Redesigning a minibinder against Maf

The target is the septum formation inhibitor Maf from Flavobacteriales.

Target sequence: MLITADTIVWFNNSALGKPKNRNEAVNMIKYLSNNSHEVISSVCISTNKTQTIINESTKVYFEKLSDNDTTYYASNYDVLDRAGSYGIQDYIGYLGISRIDGCYNNVLGFPTSLFCKTINKMKL

Starting binder: QELKVEIPLILPGSSSGSRKPPSSSLSLPKDGSNLKELVEKARRDAKEHFGDDESDIDRYVTIVESILLILLPAMNN

Predicted starting complex, target first:
């Protein structure tokens, strides 16, 4: 079995990429601040018999983030490899994310609930 | 008797590089006898890839463990 996955941060009709530097990360987090966005994952499950594609969207809600909290997070966490410049598992997830509509693990990058449902319909 | 599983070492929103992304290759027996060893292997693979980024290492390991725990019952149905 081969699993391939990709996850995007969808906001204002565009995909947010990785920040080029920590200053861009600050600006991107300010852009998401006091707004909601979608985290959209696509998973391809390939076996010797079948190929199955699943998609999941989770809506993420940010509180209004202070400039100090945003700058602290972007300066002290590894944000440069992350679309949207954040990880929900980090400091900013503790203080800045008030609500999600959907699967938490999808926000981490893998839709485990939908994967389970899909696997249970498959003959392995 | 075993399911071979390849799970890519990618971050959310990462574009793949100029070549095939690295992955954890795991062999899961139907009895799950080596599950702890597979999770430890995934952690070593993640540490090699993410370095000192414990947050991304832990995230990847959690995802891998979840995938294996989902697959194991399905192999025995």
């Amino acid at each position: 079995m081969l699993i391939t996955a990709d996850t995007i941060v969808w906001f204002n009709n565009s995909a947010l990429g990785k920040p080029k530097n920590r200053n861009e990360a600050v600006n991107m987090i300010k852009y998401l601040s006091n707004n909601s966005h979608e985290v959209i994952s696509s998973v391809c499950i390939s076996t010797n018999k079948t190929q199955t594609i699943i998609n999941e969207s989770t809506k993420v809600y940010f509180e209004k983030l202070s400039d100090n909290d945003t700058t602290y997070y972007a300066s002290n966490y590894d944000v440069l490899d992350r679309a949207g410049s954040y990880g929900i598992q980090d400091y900013i997830g503790y203080l800045g994310i008030s609500r999600i509509d959907g699967c938490y693990n999808n926000v981490l990058g893998f839709p485990t609930s939908l994967f389970c449902k899909t696997i249970n319909k498959m003959k392995l | 008797q075993e399911l071979k599983v390849e799970i890519p070492l990618i971050l959310p929103g990462s574009s793949s590089g100029s070549r095939k992304p690295p992955s954890s290759s795991l062999s899961l027996p139907k009895d799950g006898s080596n599950l702890k060893e597979l999770v430890e292997k995934a952690r070593r693979d993640a540490k090699e890839h993410f370095g000192d980024d414990e947050s991304d290492i832990d995230r990847y390991v959690t995802i891998v463990e979840s995938i294996l725990l989902i697959l194991l019952p399905a192999m025995n149905n």

All structures here are computed models, and every effect on binding is a prediction drawn from them, not a measurement.

1. What does Leu3Glu + Ser14Trp do to the starting binder, our first parent? Predicted binding is reduced. Glu3, on the first strand, gains a hydrogen bond to the backbone of target Met1, but the bulky loop residue Trp14 only grazes target Thr7. Elsewhere, binder Asp53 and Ile63 lose contacts with target Arg82 and Leu108, respectively, which may outweigh that bond.

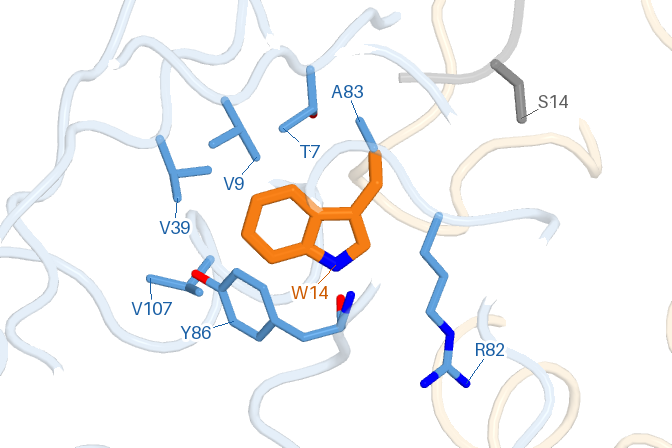
Ser14Trp near target Thr7 and Arg82, with the old side chain gray, the new one orange and target residues blue. Throughout, dashed lines are the polar contacts of just the one model drawn; some don't hold up in repeat predictions, and the text doesn't count them.

2. How does Glu6Asp + Leu11Met + Arg59Lys + Ile70Met fare? It brings a large predicted loss. In the parent, Glu6 pairs with a target strand, while Ile70, on the second helix, rests against target Thr112, Phe115, Cys116 and Ile119. The variant cannot be placed reliably, so its contacts are unknown.

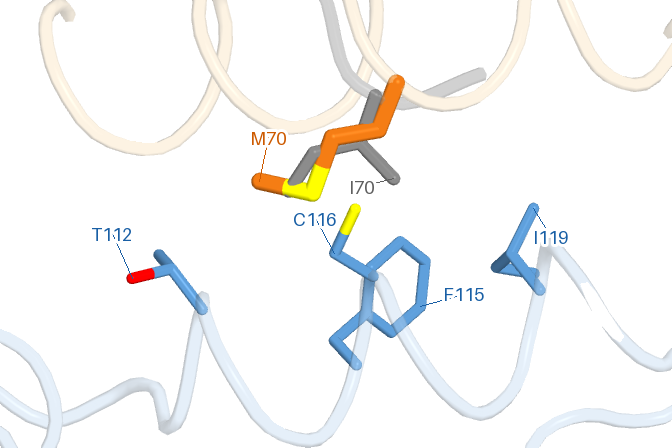
Ile70Met beside target Thr112, Phe115, Cys116 and Ile119.

3. What about Glu6Ile + Pro8Tyr + Pro12Val + Ile67Trp? This variant is predicted to bind far worse, with no dependable binding geometry. The parent's Ile67 lies against target Phe110 and Phe115, where tryptophan may be too large, though the three strand and loop substitutions could also be responsible.

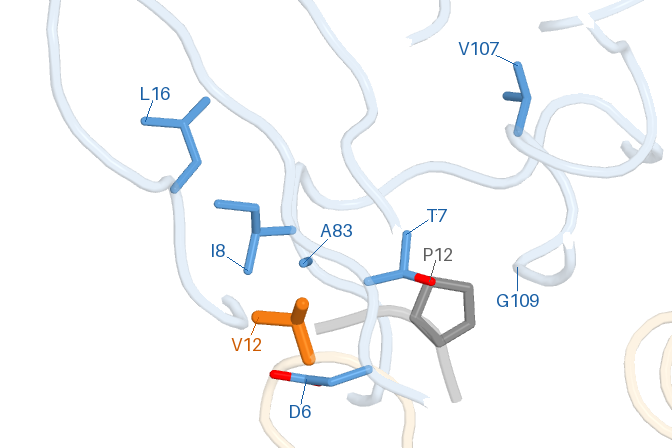
Pro12Val near target Asp6, Thr7 and Ile8.

4. Does Ser14Asn + Leu71Phe + Ala74Pro help or hurt? It is predicted to be very harmful, and the binder's placement becomes uncertain. The parent's Leu71 contacts target Met1, Phe115 and Ile119, and its Ala74 meets target Leu124. Phenylalanine might crowd this patch, and proline might distort the helix.

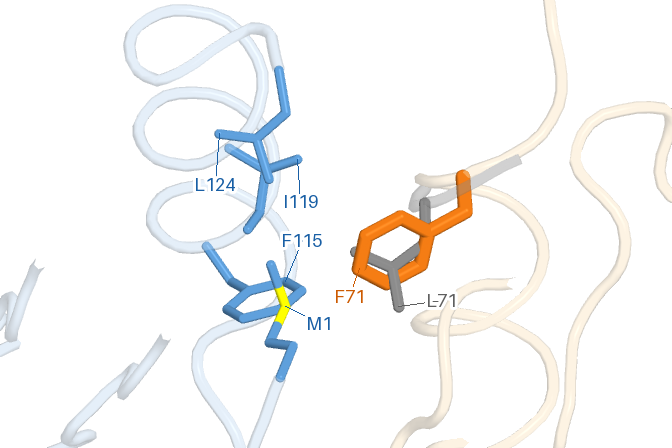
Leu71Phe among target Met1, Phe115, Ile119 and Leu124.

5. What follows from Glu6Leu + Asp56Pro + Ile70Val + Leu71Phe? Predicted binding is greatly reduced. Without a trustworthy model of the complex, we can only note that the binder gives up Asp56, a salt-bridge partner of target Arg82, while reshaping two hydrophobic helix contacts.

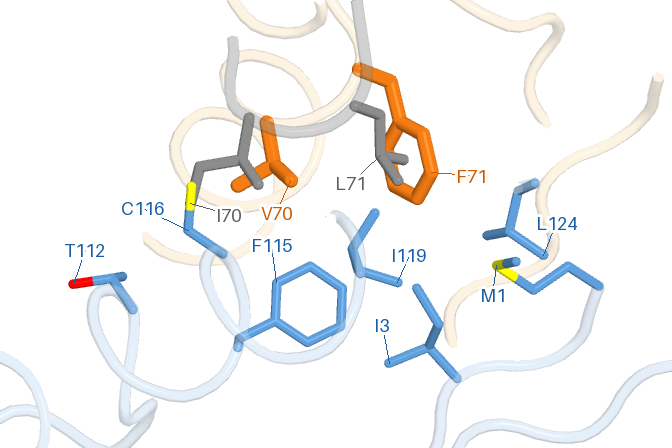
Leu71Phe and Ile70Val near target Met1, Phe115 and Ile119.

6. How does Lys4Leu + Glu6Val + Arg59Asp compare with the parent? It underperforms in silico. Strand pairing survives, as it relies on backbone atoms. Binder position 59 trades its hydrogen bond and packing with target Leu108 for a salt bridge to target Arg82. Binder Asp53 and Asp56 lose their bridges to that arginine, suggesting too many acids are competing for it.

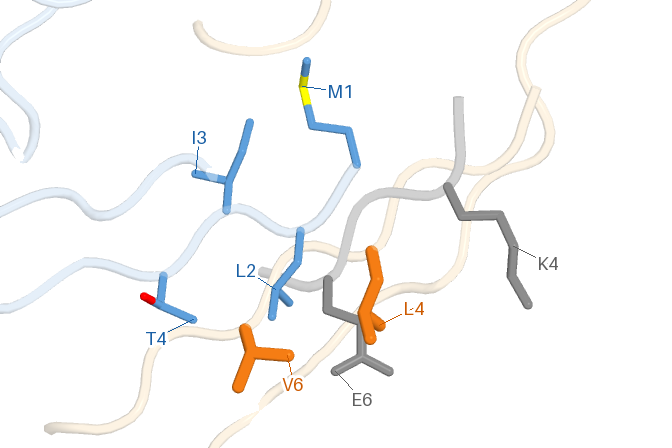
Glu6Val and Lys4Leu alongside target Met1 through Thr4.

7. What is the effect of Lys47Arg + Ser66Pro? The result is a predicted loss that the contacts do not explain. Binder position 47 stays off the interface, and position 66 still only brushes target Thr112. Proline, lacking a backbone amide hydrogen, may disrupt the second helix.

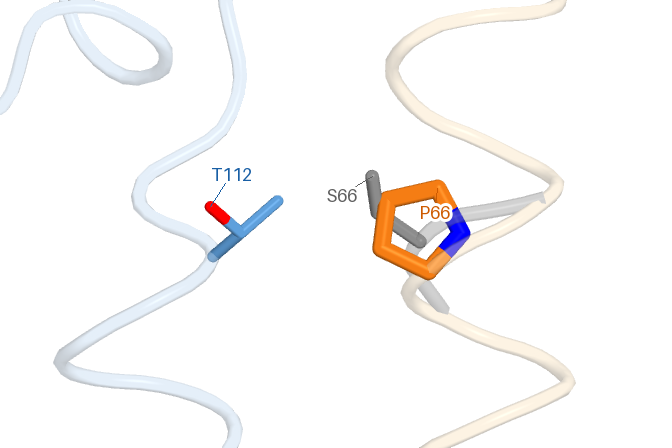
Ser66Pro beside target Thr112.

8. What happens with Pro8Arg + Asp53Ser + Ser66Ala? Predicted binding is greatly improved, and this becomes the parent. Where proline made only glancing contact, Arg8 forms backbone hydrogen bonds with target Ile3 and Ala5 and lies against target Leu2 and Thr4. Binder Ile10 also pairs with target Thr7. Ser53 gives up both a salt bridge to target Arg82 and a repulsion from target Asp78, while Ala66 remains peripheral. Longer strand pairing is the likeliest cause, although no substitution is tested alone.

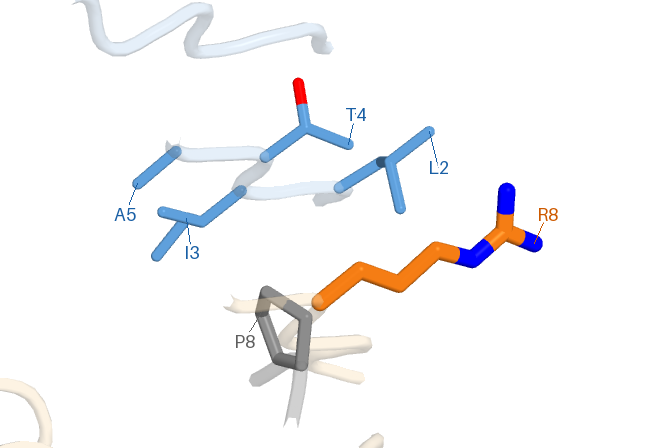
Pro8Arg alongside target Leu2, Ile3, Thr4 and Ala5.

9. Does Pro22Ala + Ser27Val + Pro29Lys + Glu48Asp make a difference? It outperforms the parent in silico, and all four substitutions carry forward. They sit in the second strand and first helix, without lasting target contacts. A salt bridge appears between binder Arg19 and target Asp6, so the benefit may be indirect.

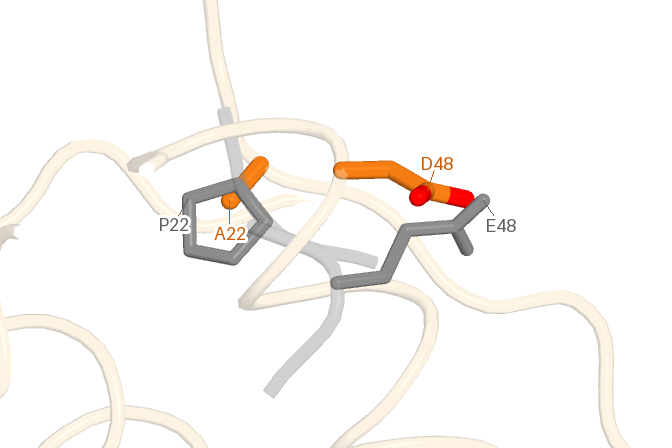
Pro22Ala and Glu48Asp, with no target residue near enough to show.

10. Where does Ile63Ala + Pro73Ala lead? It gives a predicted gain and becomes the parent. Ala63 keeps the contact with target Phe110 but not Gly109, and binder Leu71 leaves target Phe115, so the contacts offer no clear explanation. Binder position 73 is off the interface, where removing proline may steady the helix.

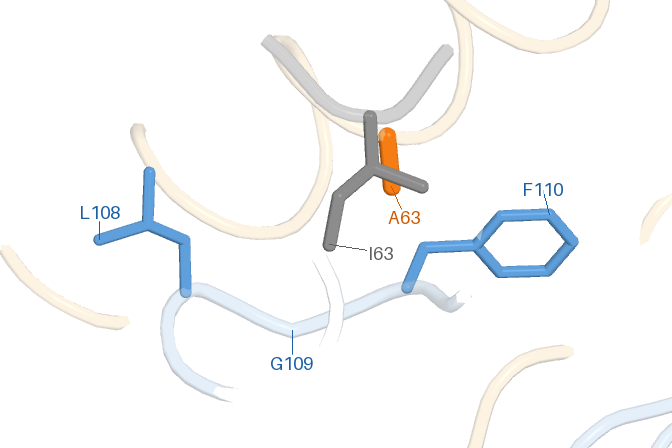
Ile63Ala near target Leu108, Gly109 and Phe110.

11. How does the binder respond to Gly13Trp + Asp56Trp? It is predicted to bind worse. Both tryptophans reach target Asp81, but the salt bridge that the parent's Asp56 now makes with target Lys18 disappears, and binder Ile70 slips off target Thr112. The added bulk apparently fails to compensate.

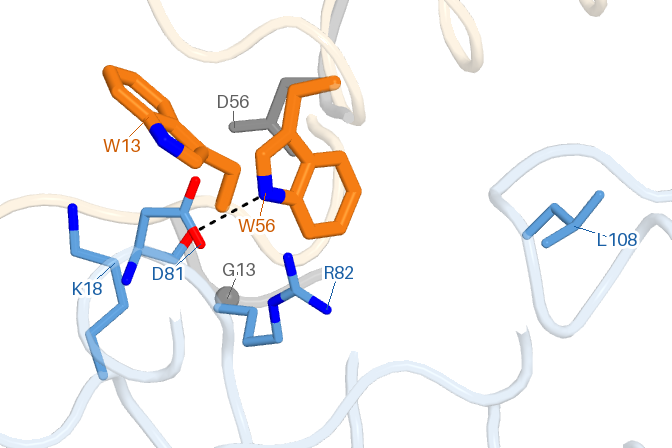
Gly13Trp and Asp56Trp near target Lys18, Asp81 and Arg82.

12. What comes of Lys4Glu + Glu6Ala + Ile67Thr + Ile70Val? Predicted binding is reduced. Both strand positions keep their backbone hydrogen bonds. On the helix, Thr67 loses target Phe110 and Val70 loses target Thr112, suggesting that smaller side chains cover this largely hydrophobic surface less well.

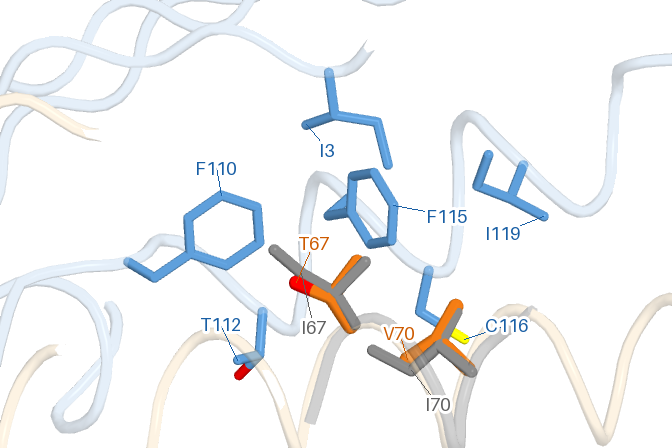
Ile70Val and Ile67Thr near target Phe110, Thr112 and Phe115.

13. Is Ile10Pro + Leu26Phe + Ser55Glu + Asp56Lys helpful or harmful? It is predicted to be harmful, and the binder shifts on the target. Pro10 loses the backbone hydrogen bonds to target Ala5 and Thr7. Binder Glu55 and Lys56 form salt bridges with target Arg82 and Asp81, respectively, but those to target Lys18 and Asp6 vanish. Interrupted strand pairing plausibly contributes.

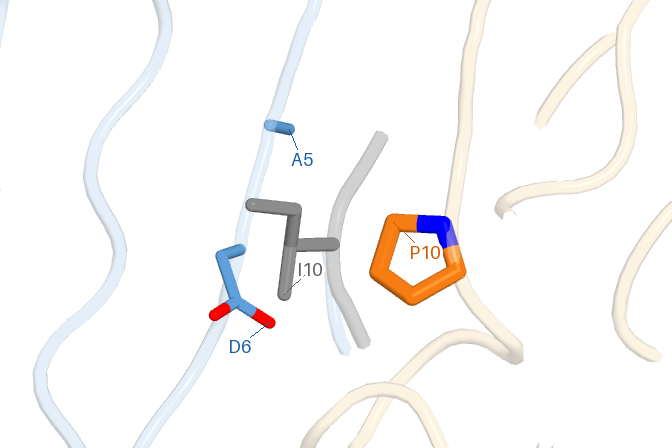
Ile10Pro beside target Ala5 and Asp6.

14. What does Val27Pro + Lys29Glu + Lys47Arg do? Predicted binding is essentially unchanged, and the parent stays. None of these binder positions holds a target contact before or after, which may explain why even a proline and a charge reversal are tolerated.

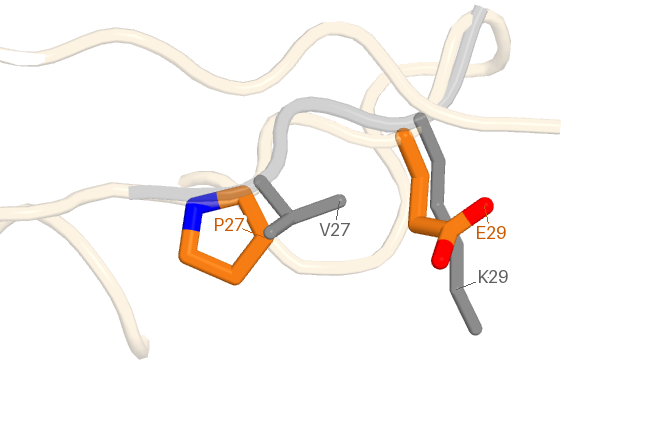
Val27Pro and Lys29Glu, with no target residue within view.

15. And Arg8Leu + Ala66Asn? The pair is predicted to be harmless but is not kept. Leu8 preserves the backbone bonds to target Ile3 and Ala5, though it loses target Leu2, and Asn66 settles against target Thr112. This suggests binder position 8 needs a backbone able to pair more than it needs arginine.

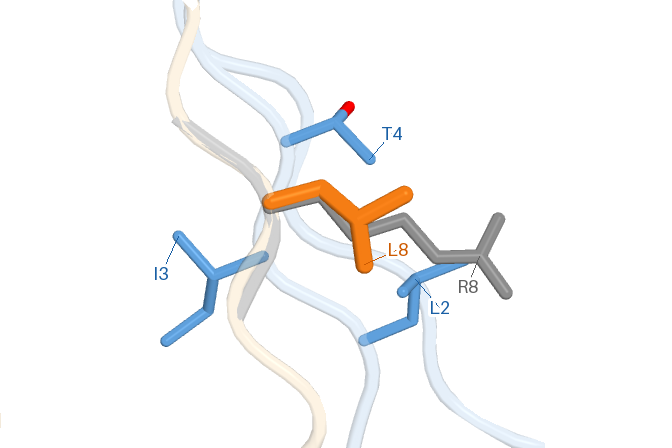
Arg8Leu alongside target Leu2, Ile3 and Thr4.

16. How does Lys4Asn + Arg8Lys + Leu11Val + Asp56Lys perform? It underperforms in silico. The first three substitutions preserve their contacts. Lys56, however, replaces the salt bridge to target Lys18 with two neighboring positive charges, making it the main suspect.

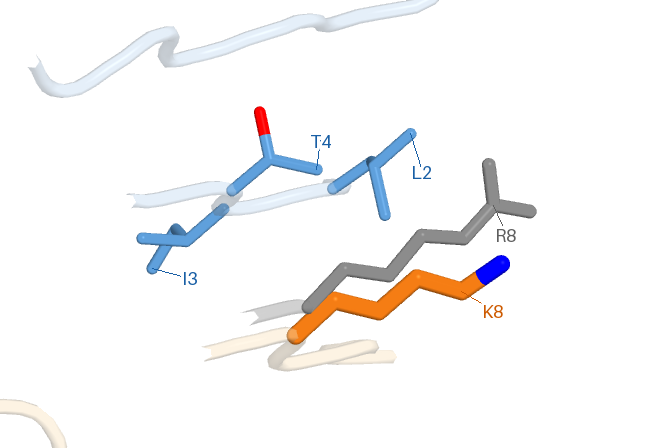
Arg8Lys alongside target Leu2, Ile3 and Thr4.

17. What results from Glu6Asp + Ile10His + Arg59Lys + Ile70Met? The variant is predicted to bind worse. The strand contacts persist, but Lys59 lacks arginine's hydrogen bond to the backbone of target Leu108, and Met70 misses target Ile119. These losses need not be the cause, since aspartate and histidine also favor strands less than the residues they replace.

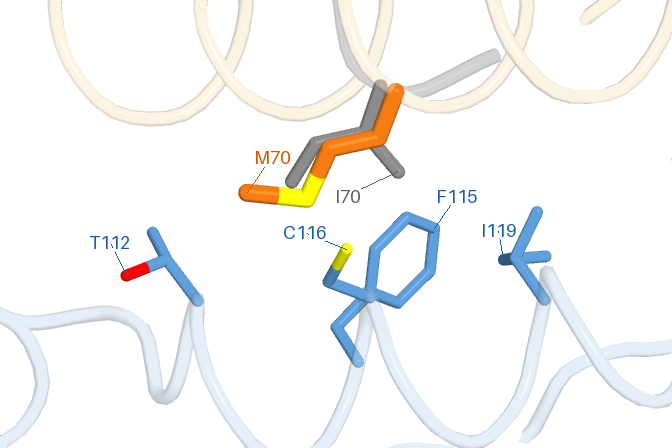
Ile70Met near target Thr112, Phe115, Cys116 and Ile119.

18. How about Leu9Ile + Ile10Thr + Arg59Lys + Ile70Leu? Predicted binding is about the same, so the parent remains. The hydrogen bond to target Leu108 and position 70's contact with target Ile119 again disappear, so those losses alone seem insufficient to explain the previous trial. Thr10 suits a strand and keeps its pairing, and new contacts from binder Pro12 to target Ile8, Val9 and Ala83 may compensate.

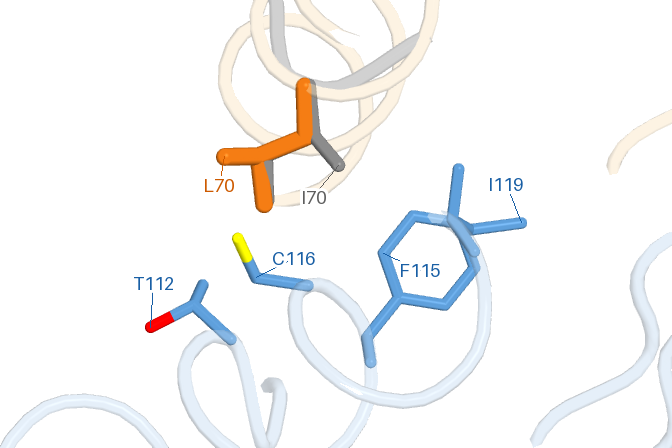
Ile70Leu near target Thr112, Phe115, Cys116 and Ile119.

19. What does Leu11Tyr + Leu71Lys bring? It brings a predicted loss. Loop residue Tyr11 reaches target Gly109, while Lys71 leaves target Ile119 and hydrogen-bonds to the backbone of target Leu124. Binder Arg59 also loses its bond to target Leu108. A charged side chain probably suits the hydrophobic patch around binder position 71 poorly.

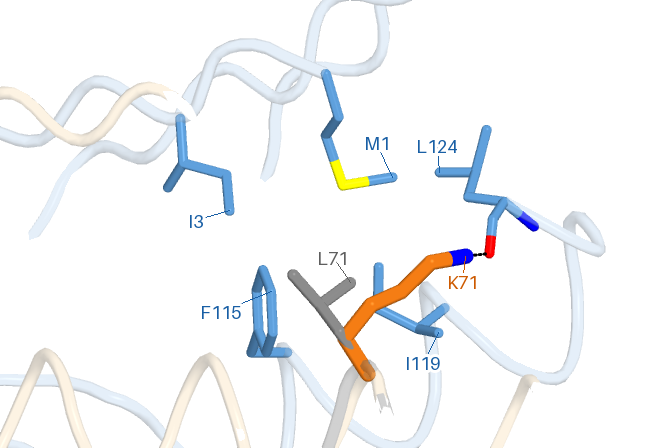
Leu71Lys among target Met1, Phe115, Ile119 and Leu124.

The best design overall comes from trial 10 and is predicted to bind far better than the start, in a confidently modeled complex. It carries Pro8Arg + Pro22Ala + Ser27Val + Pro29Lys + Glu48Asp + Asp53Ser + Ile63Ala + Ser66Ala + Pro73Ala.

Final binder: QELKVEIRLILPGSSSGSRKPASSSLVLKKDGSNLKELVEKARRDAKDHFGDSESDIDRYVTAVEAILLILLAAMNN

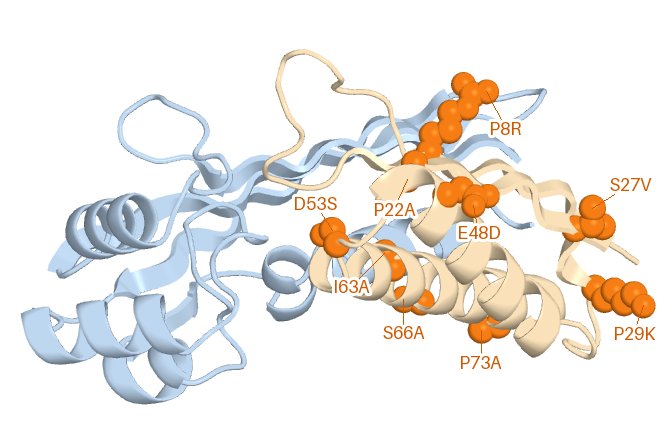
The final complex, with the target pale blue, the binder pale orange and side chains that differ from the start as orange spheres.

The predictions favor a binder whose positions 4, 6, 8 and 10 pair through their backbones with the target strand from Met1 to Thr7. Side chains there have some freedom, with arginine or leucine accepted at 8 and isoleucine or threonine at 10, but proline is best avoided.

They also favor a hydrophobic helix face against target Phe110, Phe115, Ile119 and Leu124: alanine at binder positions 63 and 74, isoleucine at 67, isoleucine or leucine at 70, and leucine at 71. Around it, binder Asp56 and Arg19 complement target Lys18 and Asp6, while binder Arg59 meets target Leu108. Variants that replace binder Asp56, add proline to this helix, or put polar or aromatic residues at 67 or 71 are all predicted to bind worse. Because every trial combines substitutions, these preferences for individual positions remain inferences.